# Designing a minibinder against a THAP4-like beta-barrel

The target is the THAP4-like heme-binding beta-barrel domain-containing protein from Clupeocephala.

Target sequence: MSCPFNHSAELNPAVLPLDWLLGSWCSDEPGEGSFPSIAPFYYTESLQFSHVGQPVINFMLQPGTNRVAFIIAQNSGLVEIEEGELTGQQLTLHSTSLARTSFARQISRHIQLRADGRLEQTVCMALEGQPLSQHLHITYRRAE

Starting binder: AYLVAYSSIRPEGMPEESYKKPTKEQIEEAEEYAEKLEEEDDFYVVFVMVSDGSLEYLYNIER

All structures and binding outcomes here are computer predictions, not measurements.

## Arg10Glu/Asp41Leu/Phe43His

Problem: Binder Arg10 forms a backbone hydrogen bond with target Thr44, Asp41 has no steady partner, and loop residue Phe43 rests on target Val68, Ala69 and Glu83. Does Arg10Glu/Asp41Leu/Phe43His affect binding?

Solution: It seems to: predicted binding weakens, with no reliable pose. Histidine may be too polar for the Val68 patch. Only improvements carry forward, so the starting binder stays.

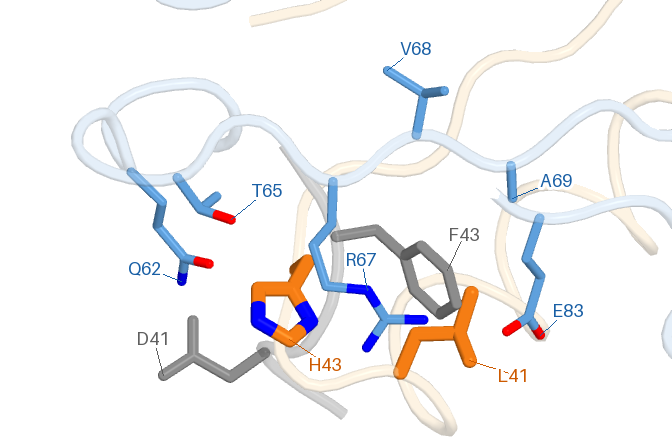
Phe43His and Asp41Leu near target Arg67, Val68 and Glu83, with old side chains gray, new ones orange and target residues blue. Each close-up shows one of several predicted models, with close polar atoms joined by dashes; only those that persist from model to model count as bonds in the text.

## Phe47Asn/Glu56His

Problem: Phe47, in the binder's second strand, nestles among target Leu18, Leu21, Phe49, Phe70 and Leu91. Binder Glu56 hydrogen-bonds to target Ser76. Would Phe47Asn/Glu56His lose grip?

Solution: Yes, its predicted grip loosens sharply, and its placement becomes uncertain. Small, polar asparagine probably cannot fill that hydrophobic site, though either swap could contribute.

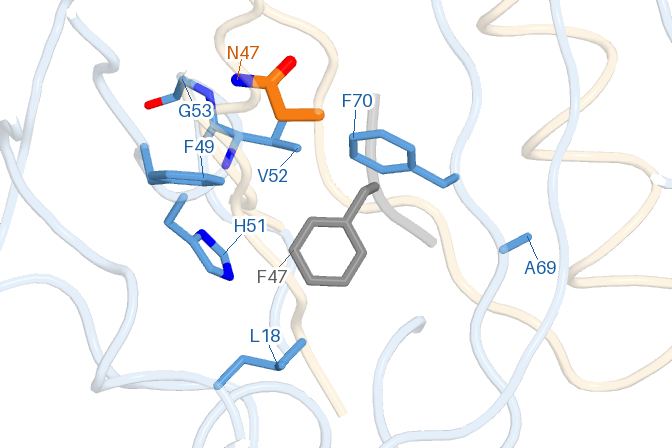
Phe47Asn near target Leu18, Phe49 and Phe70.

## Tyr33Ile/Tyr44His

Problem: Binder helix residue Tyr33 touches target Ile71, while loop residue Tyr44 meets target Pro17, Asn66, Arg67 and Leu86. With Tyr33Ile/Tyr44His, would the binder hold more firmly?

Solution: No, about as firmly in the prediction, so neither swap stays. Isoleucine keeps target Ile71 and adds Ile81; histidine gains hydrogen bonds to the target backbone at Ala14 and Thr65. Nearby losses, including binder Val45 against target Leu18, may cancel these gains.

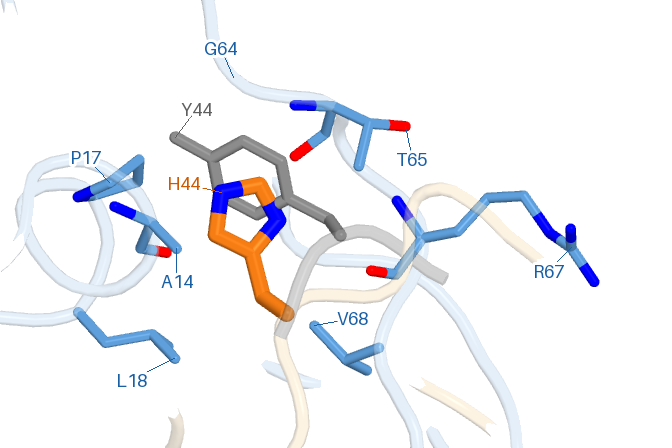
Tyr44His near target Ala14, Pro17 and Thr65.

## Ser8Thr/Asp41Glu/Glu56Ser

Problem: Binder Ser8 pairs backbones with target Ser46, Asp41 lacks a lasting contact, and Glu56 bonds to target Ser76. What does Ser8Thr/Asp41Glu/Glu56Ser do to binding?

Solution: It weakens predicted binding. No dependable structure emerges, but serine may be too short to replace glutamate's hydrogen bond.

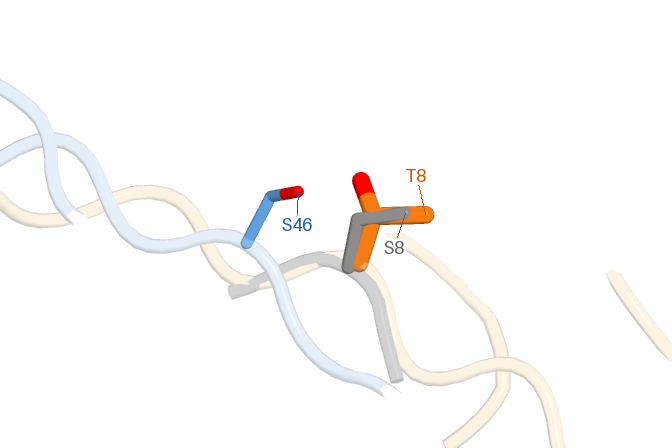
Ser8Thr beside target Ser46.

## Arg10Val/Phe43Arg

Problem: Binder Arg10 pairs with target Thr44, and Phe43 covers target Val68, Ala69 and Glu83. Is Arg10Val/Phe43Arg likely to make the binder stickier?

Solution: No, it is predicted to be less sticky, with no clear pose. Although target Glu83 offers arginine an opposite charge, this patch may prefer a nonpolar ring.

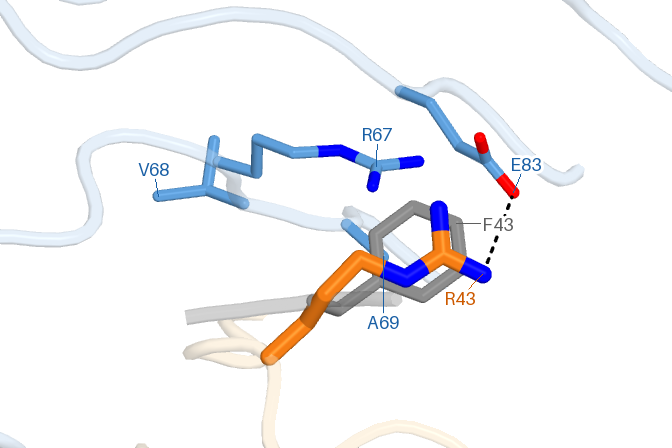
Phe43Arg near target Val68, Ala69 and Glu83.

## Glu38Gln/Leu55Val/Leu58Tyr

Problem: Binder Glu38 grazes target Phe59. In the binder's second helix, Leu55 and Leu58 touch target Leu136 and Phe41, respectively. Does Glu38Gln/Leu55Val/Leu58Tyr affect binding?

Solution: Apparently so: computed binding weakens, and the contacts become uncertain. Shorter valine or bulkier tyrosine may fit these hydrophobic partners less well.

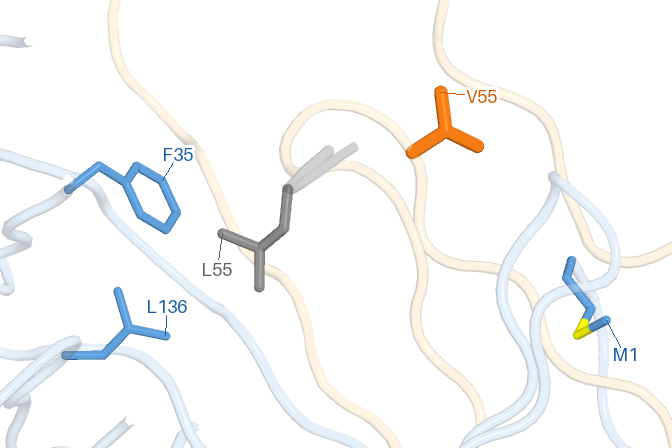
Leu55Val near target Phe35 and Leu136.

## Phe43Tyr/Val48Arg

Problem: Binder Phe43 lies against target Val68, Ala69 and Glu83, while strand residue Val48 brushes target Ile71. Would Phe43Tyr/Val48Arg lose grip?

Solution: Yes, its modelled grip loosens, leaving no trustworthy pose. The added hydroxyl or charge may be costly beside nonpolar target residues.

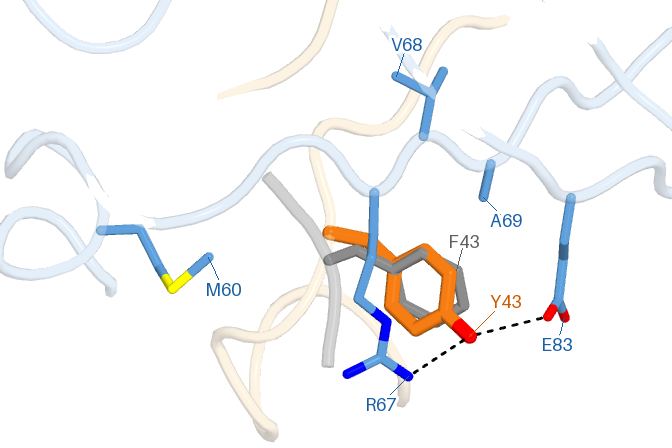
Phe43Tyr near target Val68, Ala69 and Glu83.

## Ala1Gly/Gln26Thr

Problem: Binder Ala1 touches target Asn12. Gln26, in the binder's first helix, hydrogen-bonds to the backbone of target Asn75 and contacts Gly77. With Ala1Gly/Gln26Thr, would the binder hold more firmly?

Solution: Yes, more firmly by prediction, making this the best design so far. Glycine makes only glancing contacts, while threonine sits on target Ala73 and Gly77. Binder Pro22 gains target Ala73 and Gln74, and binder Glu29 gains target Val79. Compact threonine may let the helix settle closer, though neither swap is tested alone.

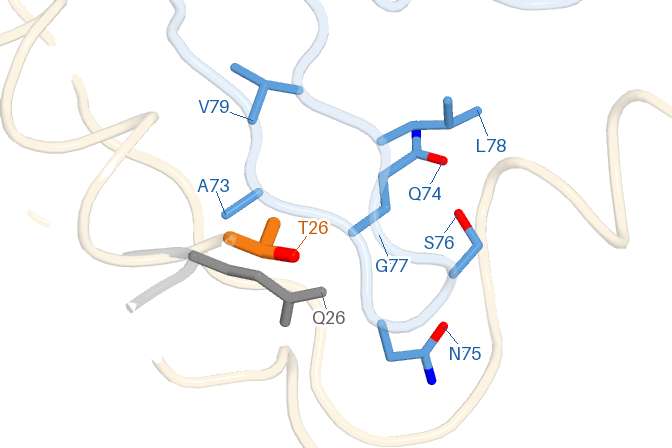
Gln26Thr near target Ala73, Asn75 and Gly77.

## Tyr6Trp/Glu12Ser

Problem: Binder Tyr6 and Glu12 pair backbones with target Gln48 and Tyr42, respectively. What does Tyr6Trp/Glu12Ser do to binding?

Solution: It greatly weakens predicted binding, and no reliable pose remains. Both replacements could make the same backbone bonds, so these contacts do not explain the loss.

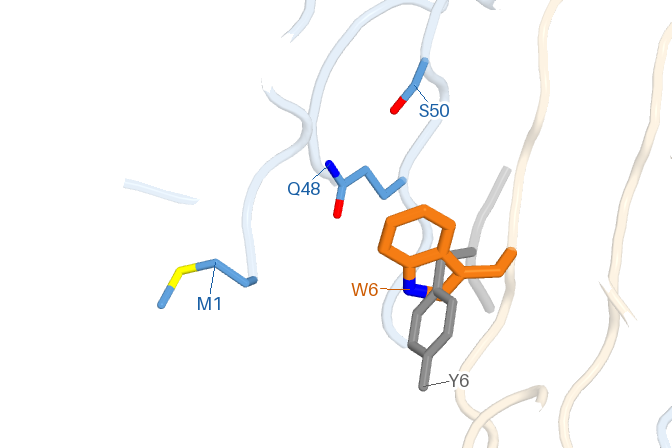
Tyr6Trp near target Gln48 and Ser50.

## Arg10Ala/Glu56Leu

Problem: Binder Arg10 pairs with target Thr44; Glu56 hydrogen-bonds to target Ser76 and touches Phe103. Is Arg10Ala/Glu56Leu likely to make the binder stickier?

Solution: No, it is predicted to be far less sticky, with its position unresolved. Leucine's side chain cannot hydrogen-bond, and alanine favors strands less; either could matter.

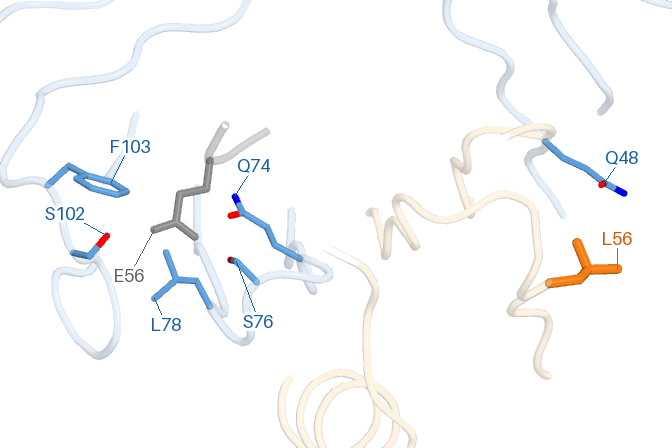
Glu56Leu near target Ser76 and Phe103.

## Ser54Ala/Glu62Ile

Problem: Binder loop residue Ser54 hydrogen-bonds to target Asn75, and Glu62 skims target Ser37. Does Ser54Ala/Glu62Ile affect binding?

Solution: It seems to: predicted binding falls steeply, without a convincing pose. Removing the serine hydroxyl that engages Asn75 is a plausible cause.

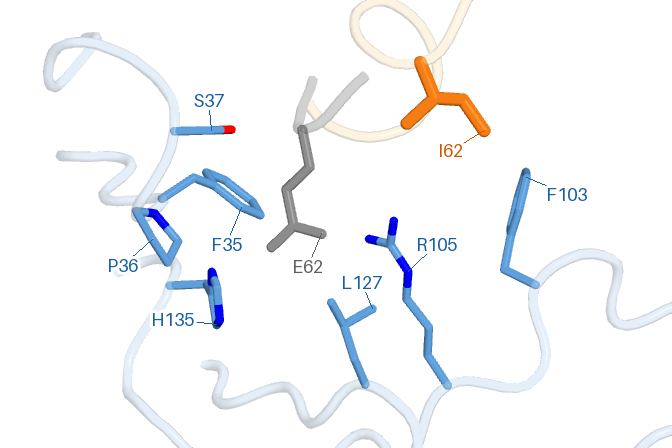
Glu62Ile near target Phe35, Pro36 and Ser37.

## Thr26Gln/Tyr44Val

Problem: Binder Thr26 contacts target Ala73 and Gly77, while Tyr44 leans on target Pro17 and Leu86. Would Thr26Gln/Tyr44Val lose grip?

Solution: Yes, its computed grip loosens. Valine keeps the backbone bonds and meets target Leu18. Glutamine only brushes target residues 74–77, and binder Pro22 loses target Ala73, Gln74 and Asn75, suggesting that the longer side chain holds this region away.

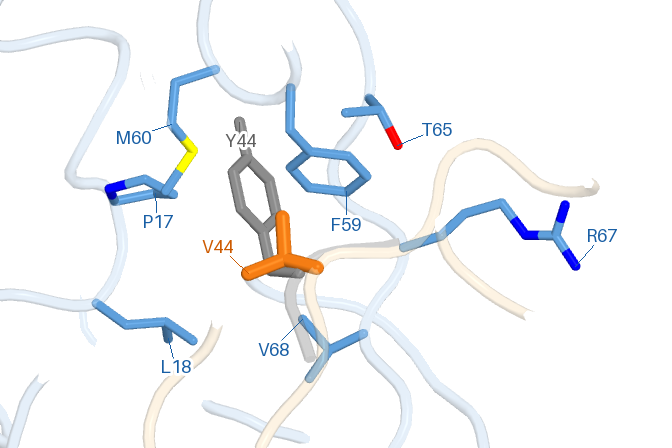
Tyr44Val near target Pro17, Leu18 and Arg67.

## Thr26Asp/Glu62Gln

Problem: Binder Thr26 rests on target Ala73 and Gly77; Glu62 just reaches target Ser37. With Thr26Asp/Glu62Gln, would the binder hold more firmly?

Solution: No, less firmly in the prediction. Both new residues make only faint contacts, and binder Glu29 and Ala30 lose target Val79. Charged aspartate probably suits this nonpolar surface less than threonine does.

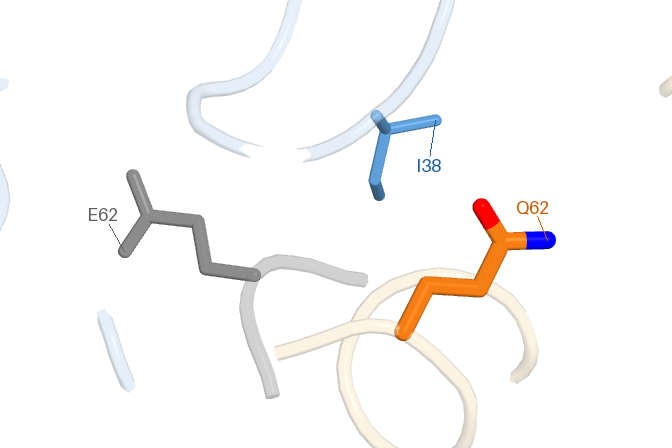
Glu62Gln beside target Ile38.

## Leu3Ile/Ser7Val

Problem: In the binder's first strand, Leu3 meets target Leu18, Leu21, Leu22 and His51, while Ser7 hydrogen-bonds to target Glu45. What does Leu3Ile/Ser7Val do to binding?

Solution: It sharply weakens modelled binding, leaving the pose in doubt. Valine may deprive Glu45 of a polar partner, and isoleucine's branching may fit the leucine cluster poorly.

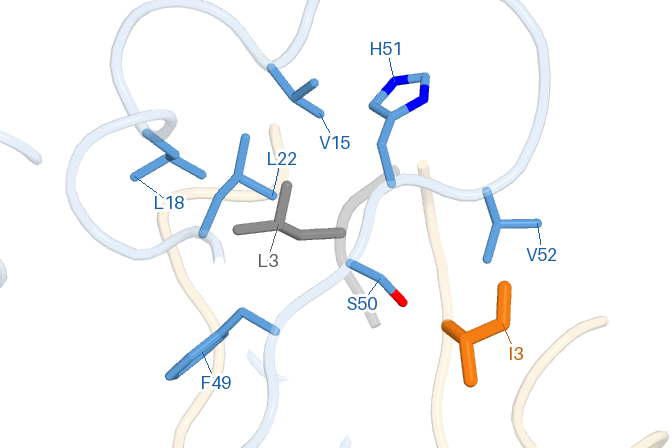
Leu3Ile near target Leu18, Leu22 and His51.

## Glu12Gln/Leu58Arg

Problem: Binder Glu12 pairs with target Tyr42, and Leu58 presses against target Phe41. Is Glu12Gln/Leu58Arg likely to make the binder stickier?

Solution: No, it is expected to be much less sticky, and it cannot be placed reliably. Putting a charge into a hydrophobic contact is one likely cost.

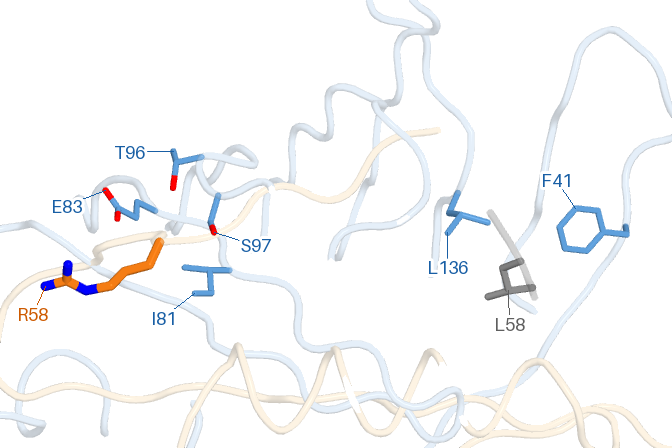
Leu58Arg near target Phe41 and Leu136.

## Tyr44Asp/Leu55Pro

Problem: Binder Tyr44 touches target Pro17 and Leu86 and pairs backbones with Arg67 and Ala69. Binder Leu55 now has no steady partner. Does Tyr44Asp/Leu55Pro affect binding?

Solution: It seems to: predicted binding improves, and both swaps join the best design so far. Aspartate touches target Asn66 and adds a side-chain bond to Arg67's backbone, while binder Val45 gains pairing with target Arg67 and Ala69. Proline reaches target Met125 and Leu136. Better strand pairing may help, as may a rigid, nonpolar residue at the start of the helix.

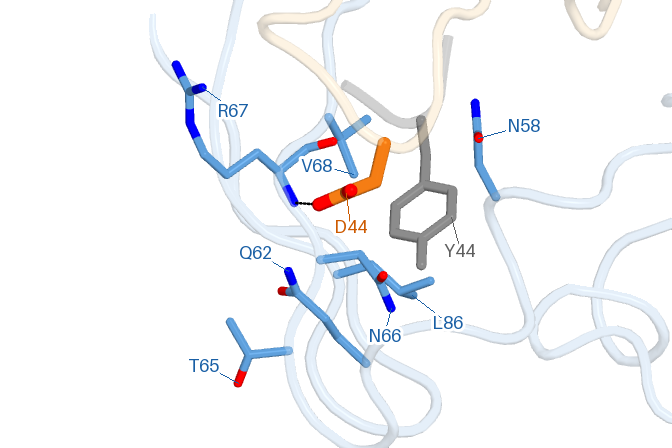
Tyr44Asp near target Asn66, Arg67 and Leu86.

## Met49Thr/Tyr59Leu

Problem: Binder strand residue Met49 contacts target Phe70 and Ile72; helix residue Tyr59 meets target Phe35, Ile38 and Phe103. Would Met49Thr/Tyr59Leu lose grip?

Solution: Yes, its predicted grip loosens greatly. Threonine keeps the backbone bonds but loses target Phe70, and leucine loses target Phe103. The smaller side chains probably leave these aromatic sites underfilled.

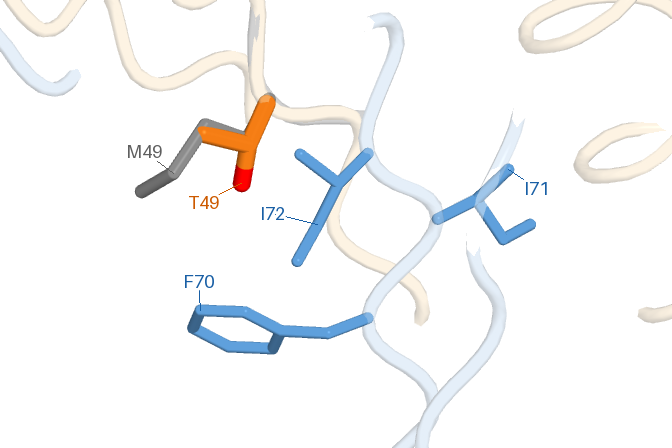
Met49Thr near target Phe70 and Ile72.

## Val4Ile/Asp42Glu/Glu62Leu

Problem: Binder Val4 pairs with target Ser50 and touches Val52. Binder Asp42 grazes target Arg67, and Glu62 now contacts target Ile38 and Phe41. With Val4Ile/Asp42Glu/Glu62Leu, would the binder hold more firmly?

Solution: Yes, more firmly by prediction, and all three swaps are kept. Positions 4 and 42 retain their partners, while leucine keeps Phe41. Binder Tyr2 and Phe47 regain target Val52 and Leu91, respectively. Added hydrophobic surface may help, but the contacts single out no swap.

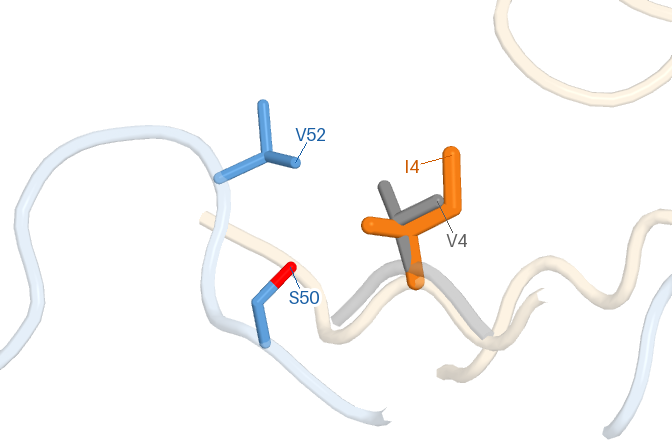
Val4Ile near target Ser50 and Val52.

## Arg10Phe/Met49Val

Problem: Binder Arg10 pairs with target Thr44, and Met49 lies against target Phe70 and Ile72. What does Arg10Phe/Met49Val do to binding?

Solution: It weakens predicted binding, so both swaps are dropped. Their contacts are unchanged and offer no explanation, though valine may fill methionine's space less completely.

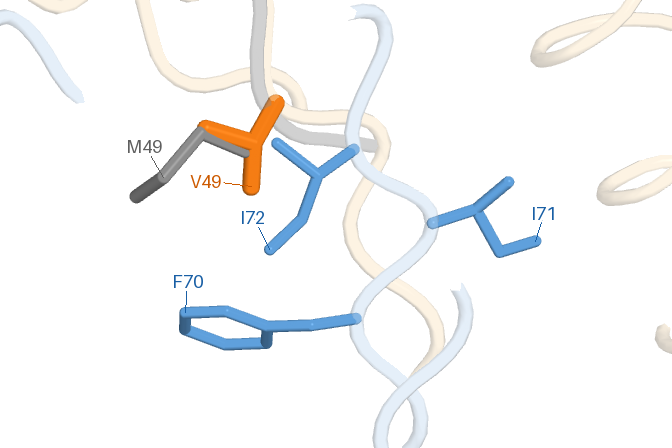
Met49Val near target Phe70 and Ile72.

## What this target wants

The best design overall carries Ala1Gly/Val4Ile/Gln26Thr/Asp42Glu/Tyr44Asp/Leu55Pro/Glu62Leu and is predicted to bind far better than the start.

Final binder: GYLIAYSSIRPEGMPEESYKKPTKETIEEAEEYAEKLEEEDEFDVVFVMVSDGSPEYLYNILR

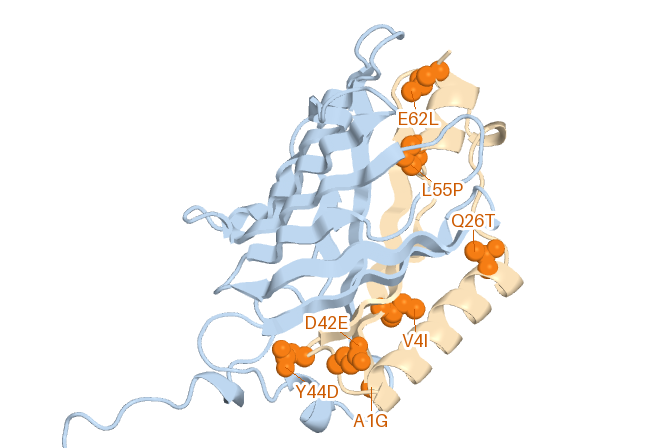
The final complex, with the target pale blue, the binder pale orange and the changed side chains as orange spheres.

The predictions favor two binder strands that pair backbones with the target, along its residues 42–52 and 67–75. Hydrophobic side chains fill in around them: binder Leu3 against target Leu18, Phe43 against target Val68, and Phe47 and Met49 against target Phe70. The binder's second helix adds Pro55 at target Met125, Tyr59 at target Phe35 and Phe103, and Leu62 at target Phe41.

They also favor compact, uncharged threonine at binder position 26, and short hydrogen-bonding side chains at Ser7, Asp44 and Ser54, facing target Glu45, Arg67 and Asn75, respectively.

Because the swaps come in groups, each preference is an inference. On that basis, the predictions argue against shrinking binder residues 47, 49 or 59, adding polarity at 43, 48 or 58, and removing the hydroxyls at 7 or 54. They also support keeping binder Arg10 and Glu56, since every design that replaces either has weaker predicted binding.